Scientist: The target is superoxide dismutase [Cu-Zn] 2 from Aquifex aeolicus, and the site is a surface made mostly of loops.

The target sequence is: QDLKAHAELINTEGEVIGKAELIETNSGVLIKLNAKGLPPNAELAFHIHERGECKPPTFKSAKGHFNPYGKKHGLLNPEGPHAGDMPNIYTDDKGNVRVQVLNPFVTLKKGEKNSLFKEGGTALVIHSGPDDYKSDPAGNAGKRIACGVIR

The starting minibinder, 67 residues long, is: RSERERLLEFAYGKLPYLKERAEAAGAKADLNYNPDDWEDYTVDQLGGLKESMLEFDREVQEAERRQ

Backbone model:
């Protein structure tokens, strides 16, 4: 029996622009994202945040990056990464993205320190700019432009 | 004033300064700071933000010297 989750992503106006499927694997959580209405021809940060609330327009309700192990931000930071850190995504010339990402730092199993099904929930967030992979605490990635609660 | 308040004052004061200098120096800086988040940062996170801003400031200063 495979553990799964999903997220419905909304933009800063509260409009549904995409969806994600999350699938537990032996090597982490596989995330399949399909979204539209994003900045075209752009490299954008894509992170898991520590609160499962997506209140537009700022999505501050999702709080910071999911970081159960108290590390610094950045896939290329020797003191990192956050468990919620993932590679940037790329939009096409129409502002669409279809991507699959393996996050090896998290799990859908309940009761684990790095579980996406913790008290308060978690959310997927897309930012307006790229993660620089090094700058604590947020990779200098800009504003939050889409958010989806992981359910 | 708390350390948190001092760090916030630094960040808010530094941002417009960095924007102005980067533009004047022709630096293609990725000034992708999101001040909406700063009020919810911990002291440690604000410290990281300050370090990032200081590092960028040094890069701009070096670009200015080459002009």
């Amino acid at each position: 029996q495979d553990l799964k989750a999903h997220a419905e992503l909304i933009n800063t106006e509260g409009e549904v622009i995409g969806k994600a499927e999350l699938i537990e694997t032996n090597s982490g959580v596989l995330i399949k994202l399909n979204a539209k209405g994003l900045p075209p021809n752009a490299e954008l940060a894509f992170h898991i945040h520590e609160r499962g609330e997506c209140k537009p327009p700022t999505f501050k309700s999702a709080k910071g990056h999911f970081n159960p192990y108290g590390k610094k931000h950045g896939l290329l930071n020797p003191e990192g990464p956050h468990a919620g850190d993932m590679p940037n995504i790329y939009t096409d010339d129409k502002g669409n993205v279809r991507v699959q990402v393996l996050n090896p730092f998290v799990t859908l199993k309940k009761g684990e320190k790095n579980s996406l099904f913790k008290e308060g929930g978690t959310a997927l967030v897309i930012h307006s700019g790229p993660d620089d992979y090094k700058s604590d605490p947020a990779g200098n990635a800009g504003k939050r432009i889409a958010c989806g609660v992981i359910r | 004033r708390s350390e948190r308040e001092r760090l916030l004052e630094f960040a808010y004061g530094k941002l417009p300064y960095l924007k102005e200098r980067a533009e004047a120096a022709g630096a293609k800086a990725d000034l992708n700071y999101n001040p909406d988040d700063w009020e919810d940062y911990t002291v440690d996170q604000l410290g990281g933000l300050k370090e990032s801003m200081l590092e960028f400031d040094r890069e701009v200063q070096e670009a200015e010297r080459r002009q």

Colleague: Every structure here is computed, and each effect on binding is a judgment drawn from how a prediction model rates the interface, not a measurement. Each variant mutates the parent sequence, meaning the best binder so far.

Scientist: With D36→Q, in the binder's second helix, is predicted binding tightened or loosened?

Colleague: The starting binder has no reliable placement on the target, so D36 has no contacts to assign. Seemingly neither: predicted binding is about the same. The glutamine variant cannot be placed either, and we keep aspartate.

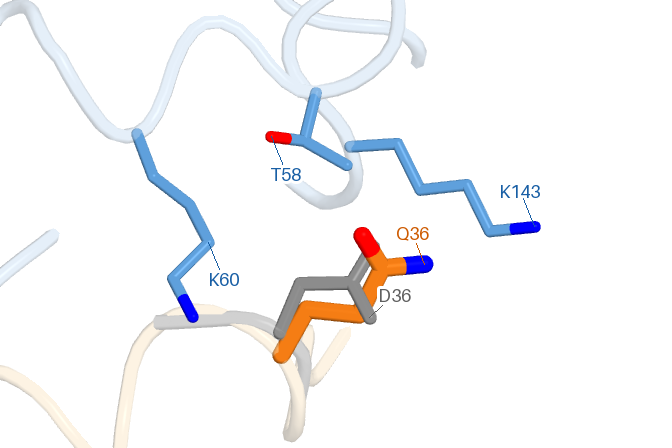
D36→Q near target T58, K60 and K143, with the old side chain gray, the new one orange and target residues blue. Each close-up shows one of several predicted models, with close polar atoms joined by dashes; the text goes by what most predictions agree on, which may be fewer bonds.

Scientist: Which way does computed affinity shift with D30→N in the binder's loop and G48→S in its third helix?

Colleague: Neither old residue has assignable contacts. Predicted affinity goes upward, and this becomes the parent sequence. N30 hydrogen-bonds to the backbone of target P130 and N140, while S48 rests against target D136 and hydrogen-bonds to it. Both mutations add a side-chain hydrogen-bond donor, which may help settle the binder, but their contributions cannot be separated.

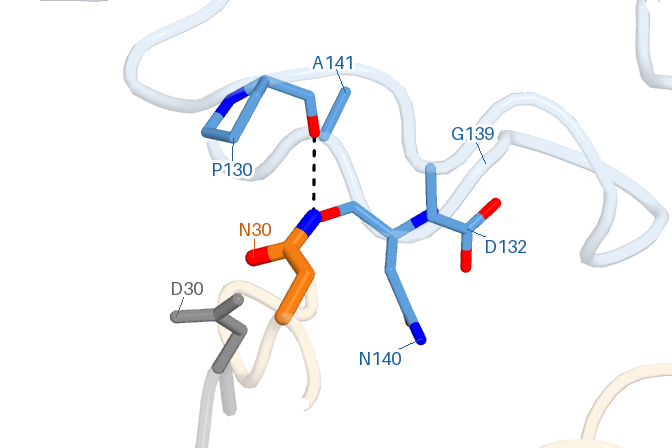
D30→N with target P130, D132 and N140.

Scientist: Suppose we introduce N32→I in the loop and S52→T in the third helix. What is expected to happen to binding?

Colleague: N32 makes a backbone-to-backbone hydrogen bond with target G142, and S52 grazes target S135 and N140. Predicted binding decreases, and the complex loses its defined arrangement. Both replacements branch close to the backbone, which might distort the loop pairing or crowd the helix. Either could be responsible.

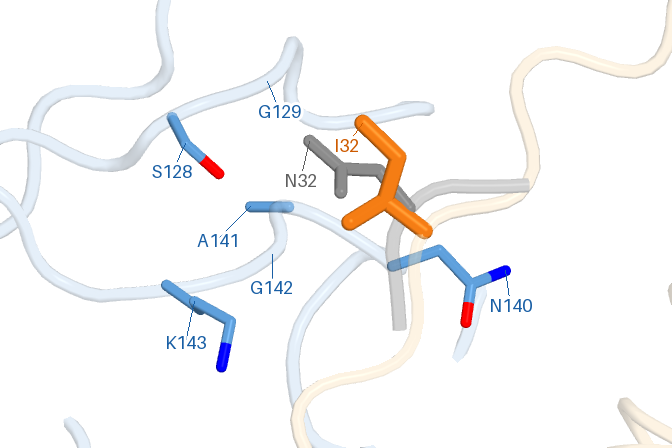
N32→I with target N140, A141 and G142.

Scientist: Should D40→M, in the second helix, go into an affinity-maturation round?

Colleague: D40 only brushes target K60. Yes, the mutation is predicted to boost binding, and it joins the parent sequence. M40 lies against target K60 and K63, plausibly because methionine suits the hydrocarbon stems of lysines. The binder's loop adjusts too: N32 gains packing and a backbone hydrogen bond with target N140, while N30 loses its bond to that residue's backbone.

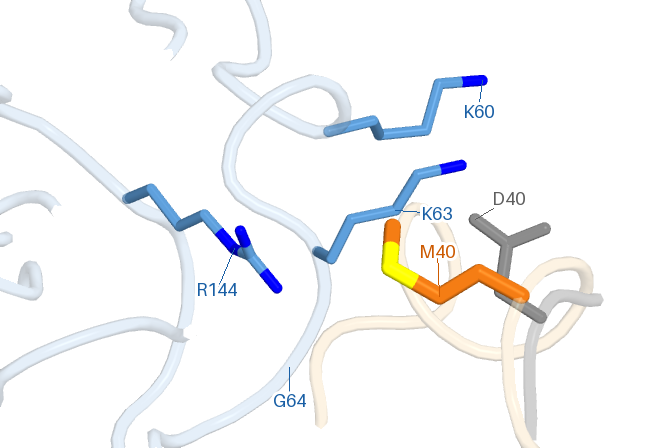
D40→M with target K60, K63 and R144.

Scientist: Is a variant with D37→N in the second helix and D44→W in the third predicted to bind more tightly or more loosely than the parent sequence?

Colleague: D37 forms a salt bridge with target R144, while D44 has no consistent partner. Far more loosely, the prediction says, with no dependable docking. Removing the charge that pairs with arginine is a likely cause, although the bulky tryptophan may contribute.

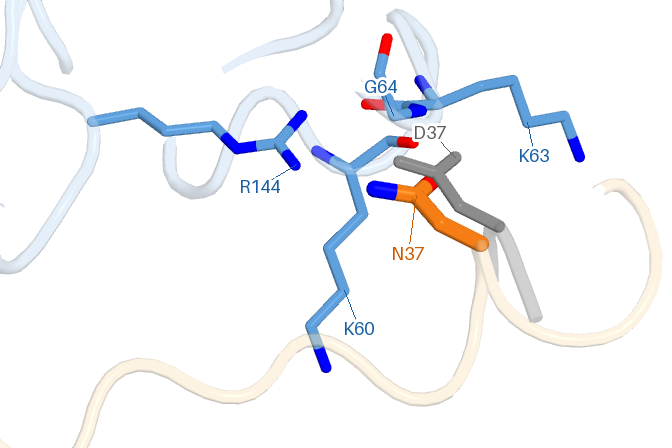
D37→N with target K60, K63 and R144, the old binder overlaid on the new pose.

Scientist: Should L49→I, in the third helix, count as a predicted gain-of-binding variant?

Colleague: L49 makes only glancing contact with target D136 and P137. Yes, the predicted gain is large, and I49 is carried forward. It packs against target P137, suggesting that the differently branched side chain fits the proline ring better. The gain comes even though binder N32 and Y33 lose backbone hydrogen bonds to target N140, and N32 loses its packing there.

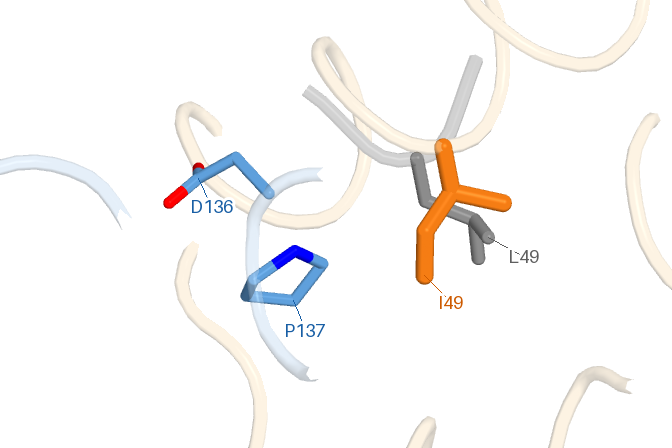
L49→I with target D136 and P137.

Scientist: With N34→L in the loop, is modelled binding tightened or loosened?

Colleague: N34 sits against target G142 and K143. Greatly loosened, by the look of the prediction, and the binder has no clear position. Leucine is close to asparagine in size, so the trouble may be a nonpolar group facing polar backbone and a charged side chain.

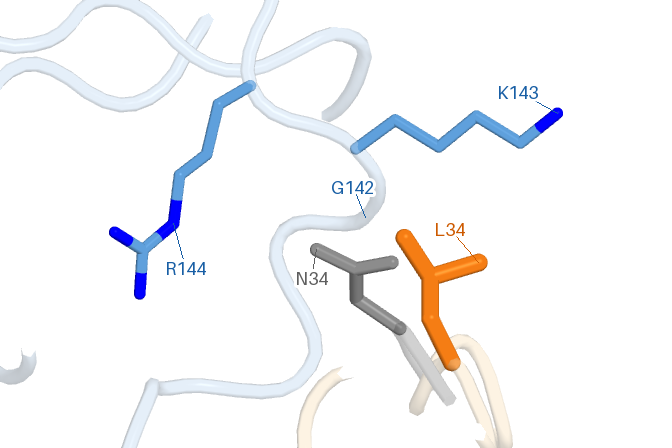
N34→L with target G142, K143 and R144.

Scientist: Predict the direction in which D37→E shifts affinity.

Colleague: D37 holds the salt bridge to target R144. Downward, though the expected drop is slight, and aspartate stays. E37 keeps the bridge and also packs against the arginine. The charge still suits the site, but the extra methylene may make the geometry less comfortable.

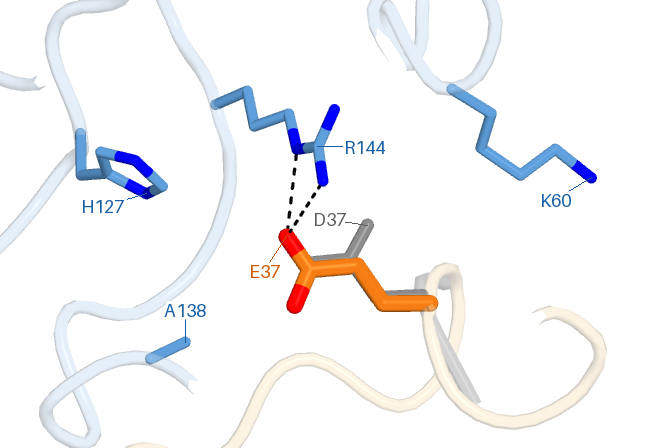
D37→E with target K60, H127, A138 and R144.

Scientist: What happens if M40→D puts aspartate back into the current parent sequence?

Colleague: M40 now leans on target K63. Predicted binding stays about where it is, although D40 only skims target K60 and K63. Methionine remains, but its earlier advantage seems to depend on the surrounding sequence, perhaps mattering less once I49 is present.

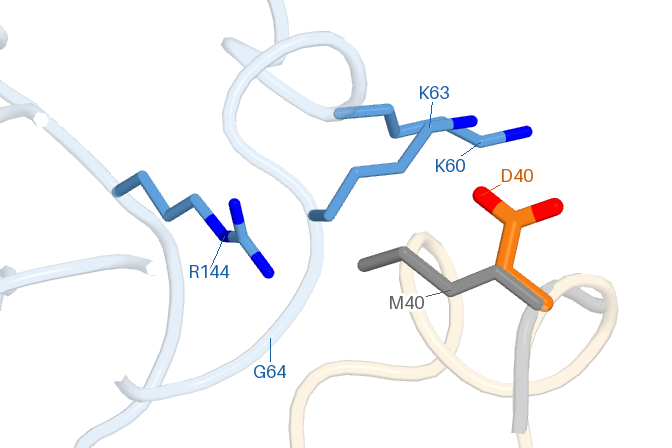
M40→D with target K60, K63 and R144.

Scientist: Should L7→Y, in the first helix, go into affinity maturation together with D37→E?

Colleague: L7 has no lasting contact with the target, and D37 pairs with target R144. No, the combination is predicted to undermine binding severely. Y7 finds no steady partner, while E37 keeps the bridge and packs against R144. In the binder's loop, N30 loses a hydrogen bond to target D132 and Y33 leaves target N140, where N32 gains packing and hydrogen bonds. Since D37→E alone costs little, tyrosine may disturb the binder's own fold, alone or in combination with glutamate.

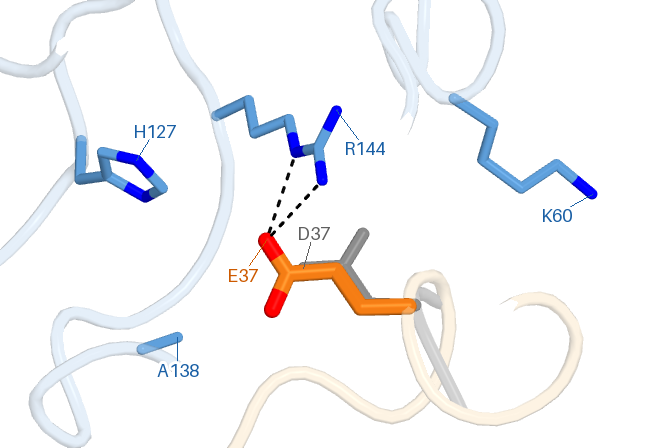
D37→E in the variant also carrying L7→Y, with target K60, A138 and R144.

Scientist: Is the M40→Y variant expected to hold the target more tightly or more loosely?

Colleague: Methionine's contact is with target K63. Neither; it is predicted to bind about as well, so M40 stays. Y40 packs against target K60 and K63 and hydrogen-bonds to R144 and the K63 backbone, while binder E39 also reaches target K60. The contacts alone don't explain why these additions bring no benefit.

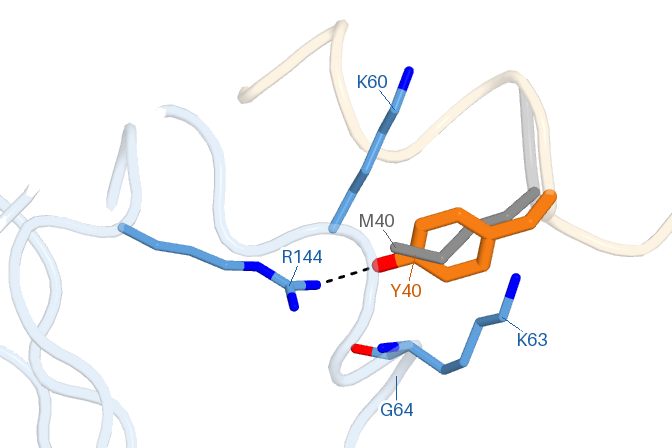
M40→Y with target K60, K63 and R144.

Scientist: Is N32→Q with D37→E predicted to be a gain-of-binding variant?

Colleague: N32 pairs its backbone with target G142, and D37 bridges to target R144. No, it loses heavily in predicted binding, leaving no trustworthy arrangement to inspect. The loss far exceeds that of D37→E alone, suggesting that the longer glutamine fits poorly, at least in this combination.

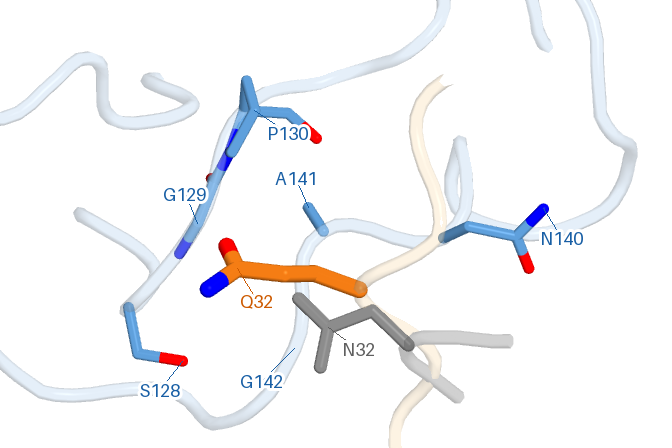
N32→Q with target G129, P130, N140 and G142.

Scientist: Does Y33→S, in the loop, tighten or loosen computed binding?

Colleague: Y33 rests on target N140. It loosens binding, going by the model. Serine scarcely reaches N140. Binder N30 also loses its hydrogen bonds to target D132 and N140, and S48 its bond to target D136, although N32 gains packing on target G142. The large ring probably helps hold neighboring contacts in register.

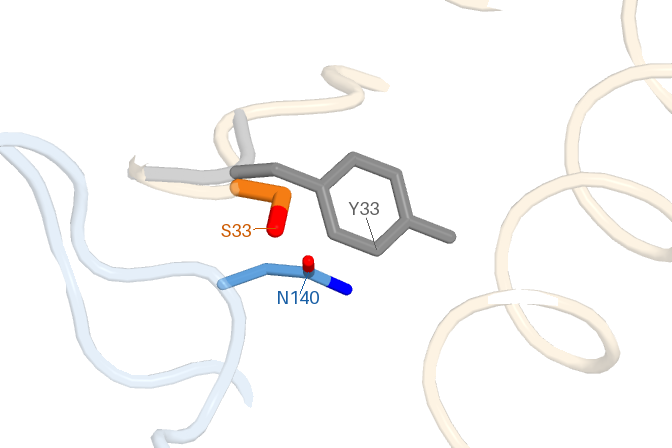
Y33→S with target N140.

Scientist: In which direction does N32→H move predicted affinity?

Colleague: N32 has that backbone bond to target G142. Sharply downward, in the prediction. H32 keeps the bond and packs against target G129, P130 and A141. Binder D44 gains a salt bridge with target K72, and S52 a hydrogen bond to target N140. However, N30 loses its bonds to target D132 and N140, and Y33 its packing on N140. The ring may make room for itself by displacing more valuable contacts.

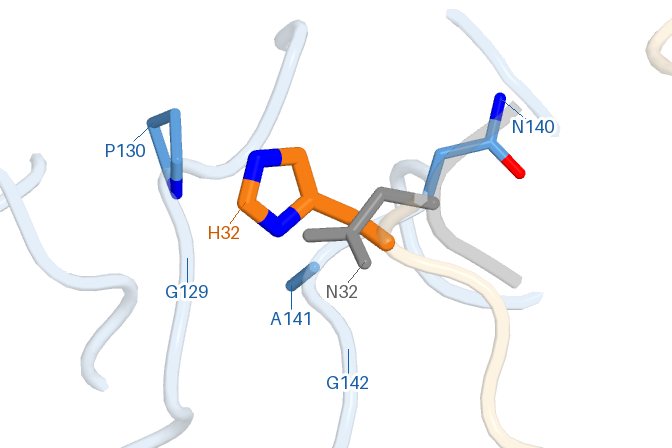
N32→H with target G129, P130, A141 and G142.

Scientist: Say we introduce two loop mutations, Y33→N and Y41→S. What happens to modelled binding?

Colleague: Y33 lies against target N140, and Y41 against target P137. Computed binding decreases steeply, and the binder's placement becomes uncertain. Replacing both rings with small polar groups probably strips packing from two parts of the site, though this variant cannot apportion the loss.

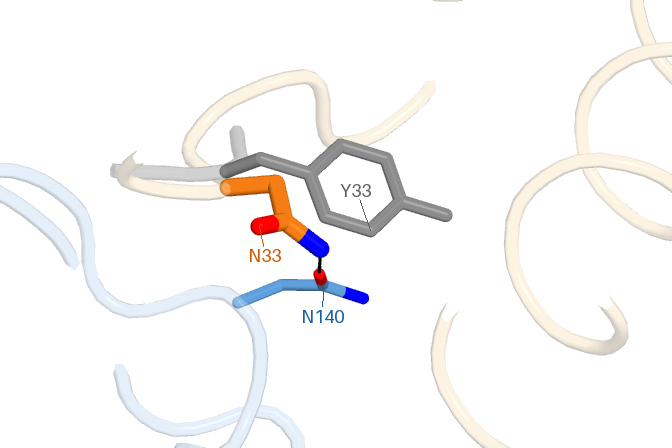
Y33→N with target N140.

Scientist: Does N30→Y belong in an affinity-maturation round?

Colleague: N30 hydrogen-bonds to target D132, and meets target N140 through packing and a backbone hydrogen bond. No, the mutation is expected to weaken binding. Y30 only grazes N140, and binder Y33 loses its packing there. Binder N32 picks up contacts with target N140 and A141, apparently without making up the difference. A compact amide seems better suited to this polar spot.

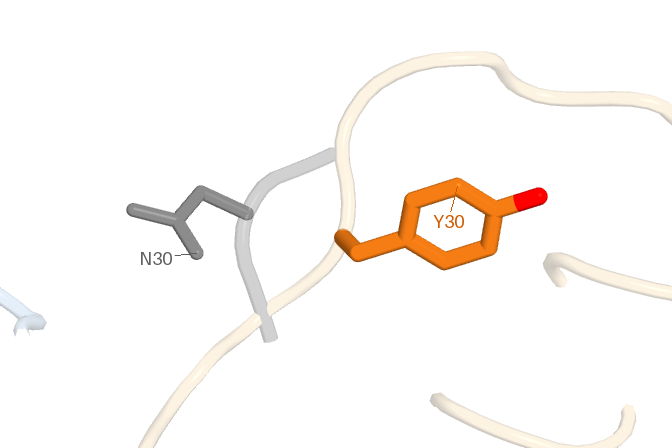
N30→Y, the old binder overlaid on the new pose, with no target residue near enough to draw.

Scientist: Is the N34→E variant predicted to bind more tightly or more loosely than the parent sequence?

Colleague: N34 nestles against target G142 and K143. Much more loosely, as modelled. E34 packs against K143 and forms a salt bridge with it, but binder D36 loses its own bridge to that lysine. Binder N30 lets go of target D132, and Y33 of target N140, where N32 gains contacts. Glutamate may simply compete for an occupied partner while pulling the loop out of place.

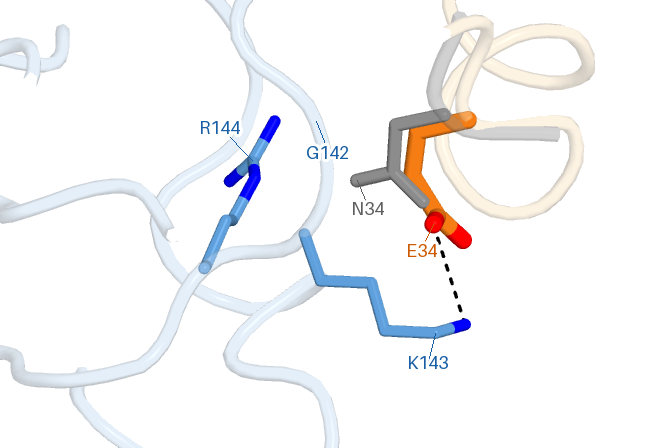
N34→E with target G142, K143 and R144.

Scientist: Should N32→Y, with F56→T in the third helix, be considered a computed gain of binding?

Colleague: N32 is backbone-bonded to target G142, and F56 lightly touches target N140. No, the predicted loss is large. Y32 keeps the bond and packs against target G129, P130 and A141, while T56 has no stable contact. Binder S52 gains a hydrogen bond to target N140, but N30 loses its bonds to target D132 and N140, and D36 its bridge to target K143. The resemblance to N32→H suggests crowding by the ring, although losing phenylalanine may also matter.

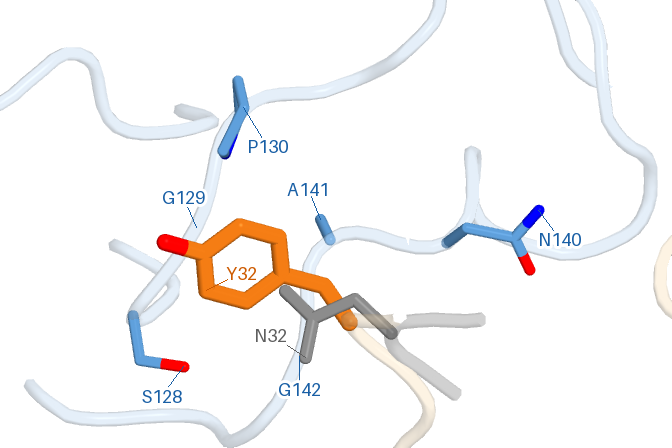
N32→Y with target G129, P130, A141 and G142.

Scientist: With Y41→F, is binding expected to tighten or loosen?

Colleague: Y41 sits on target P137. Seemingly neither, according to the prediction, so tyrosine stays. F41 makes the same contact, which suggests that the ring does the work against proline and the hydroxyl is dispensable.

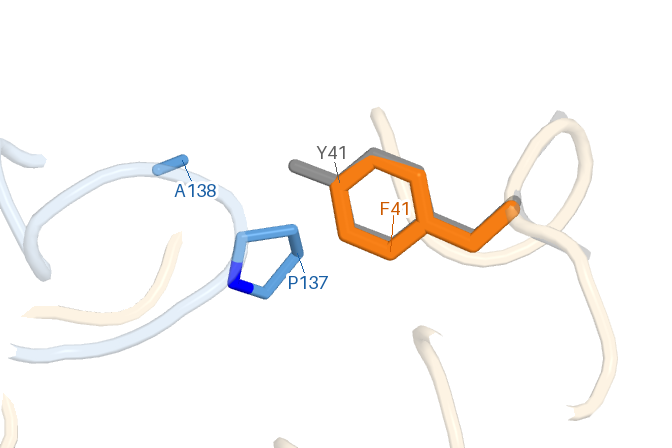
Y41→F with target P137 and A138.

Scientist: Which sequence ranks best overall?

Colleague: The one carrying D30→N, D40→M, G48→S and L49→I. Its predicted binding is far better than that of the starting design, and its modelled interface is moderately confident.

Its sequence is: RSERERLLEFAYGKLPYLKERAEAAGAKANLNYNPDDWEMYTVDQLGSIKESMLEFDREVQEAERRQ

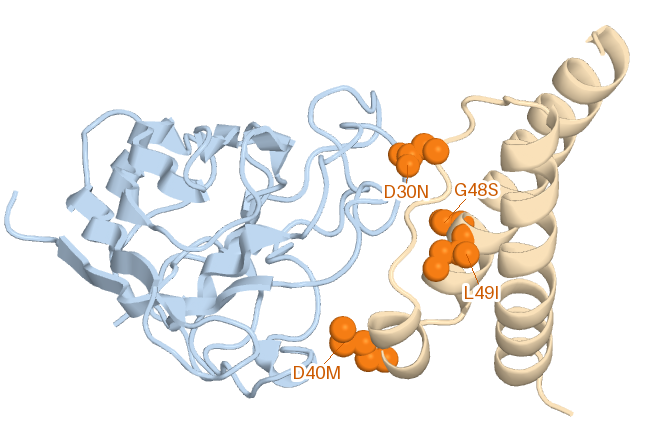
The whole final complex, with the target pale blue, the binder pale orange and side chains that differ from the start as orange spheres.

Scientist: So what does this target want from a binder?

Colleague: The predictions favor a binder loop fitted closely along target N140 to K143. That means asparagine at binder position 30, bonding to target D132 and N140, and asparagine at 32, where the backbone pairs with target G142. They also favor a large side chain such as tyrosine at 33 against target N140, and a small neutral amide at 34 against target G142 and K143.

Beside that loop, they favor short acidic side chains, with binder D37 facing target R144. Binder D36 similarly pairs with target K143, though no variant isolates its value in a well-placed binder. Target P137 takes nonpolar packing from isoleucine at binder position 49 and an aromatic ring at 41, with binder Q45 alongside, while serine at 48 offers a hydrogen bond to target D136. Binder position 40 is permissive in the best sequence, accepting methionine, aspartate or tyrosine.

The predictions argue against rings at binder positions 30 and 32, a small residue at 33, and leucine or glutamate at 34. From combined mutations, they also suggest caution about neutralizing D37 or enlarging L7. Above all, they favor preserving the loop's existing fit over adding contacts that displace it.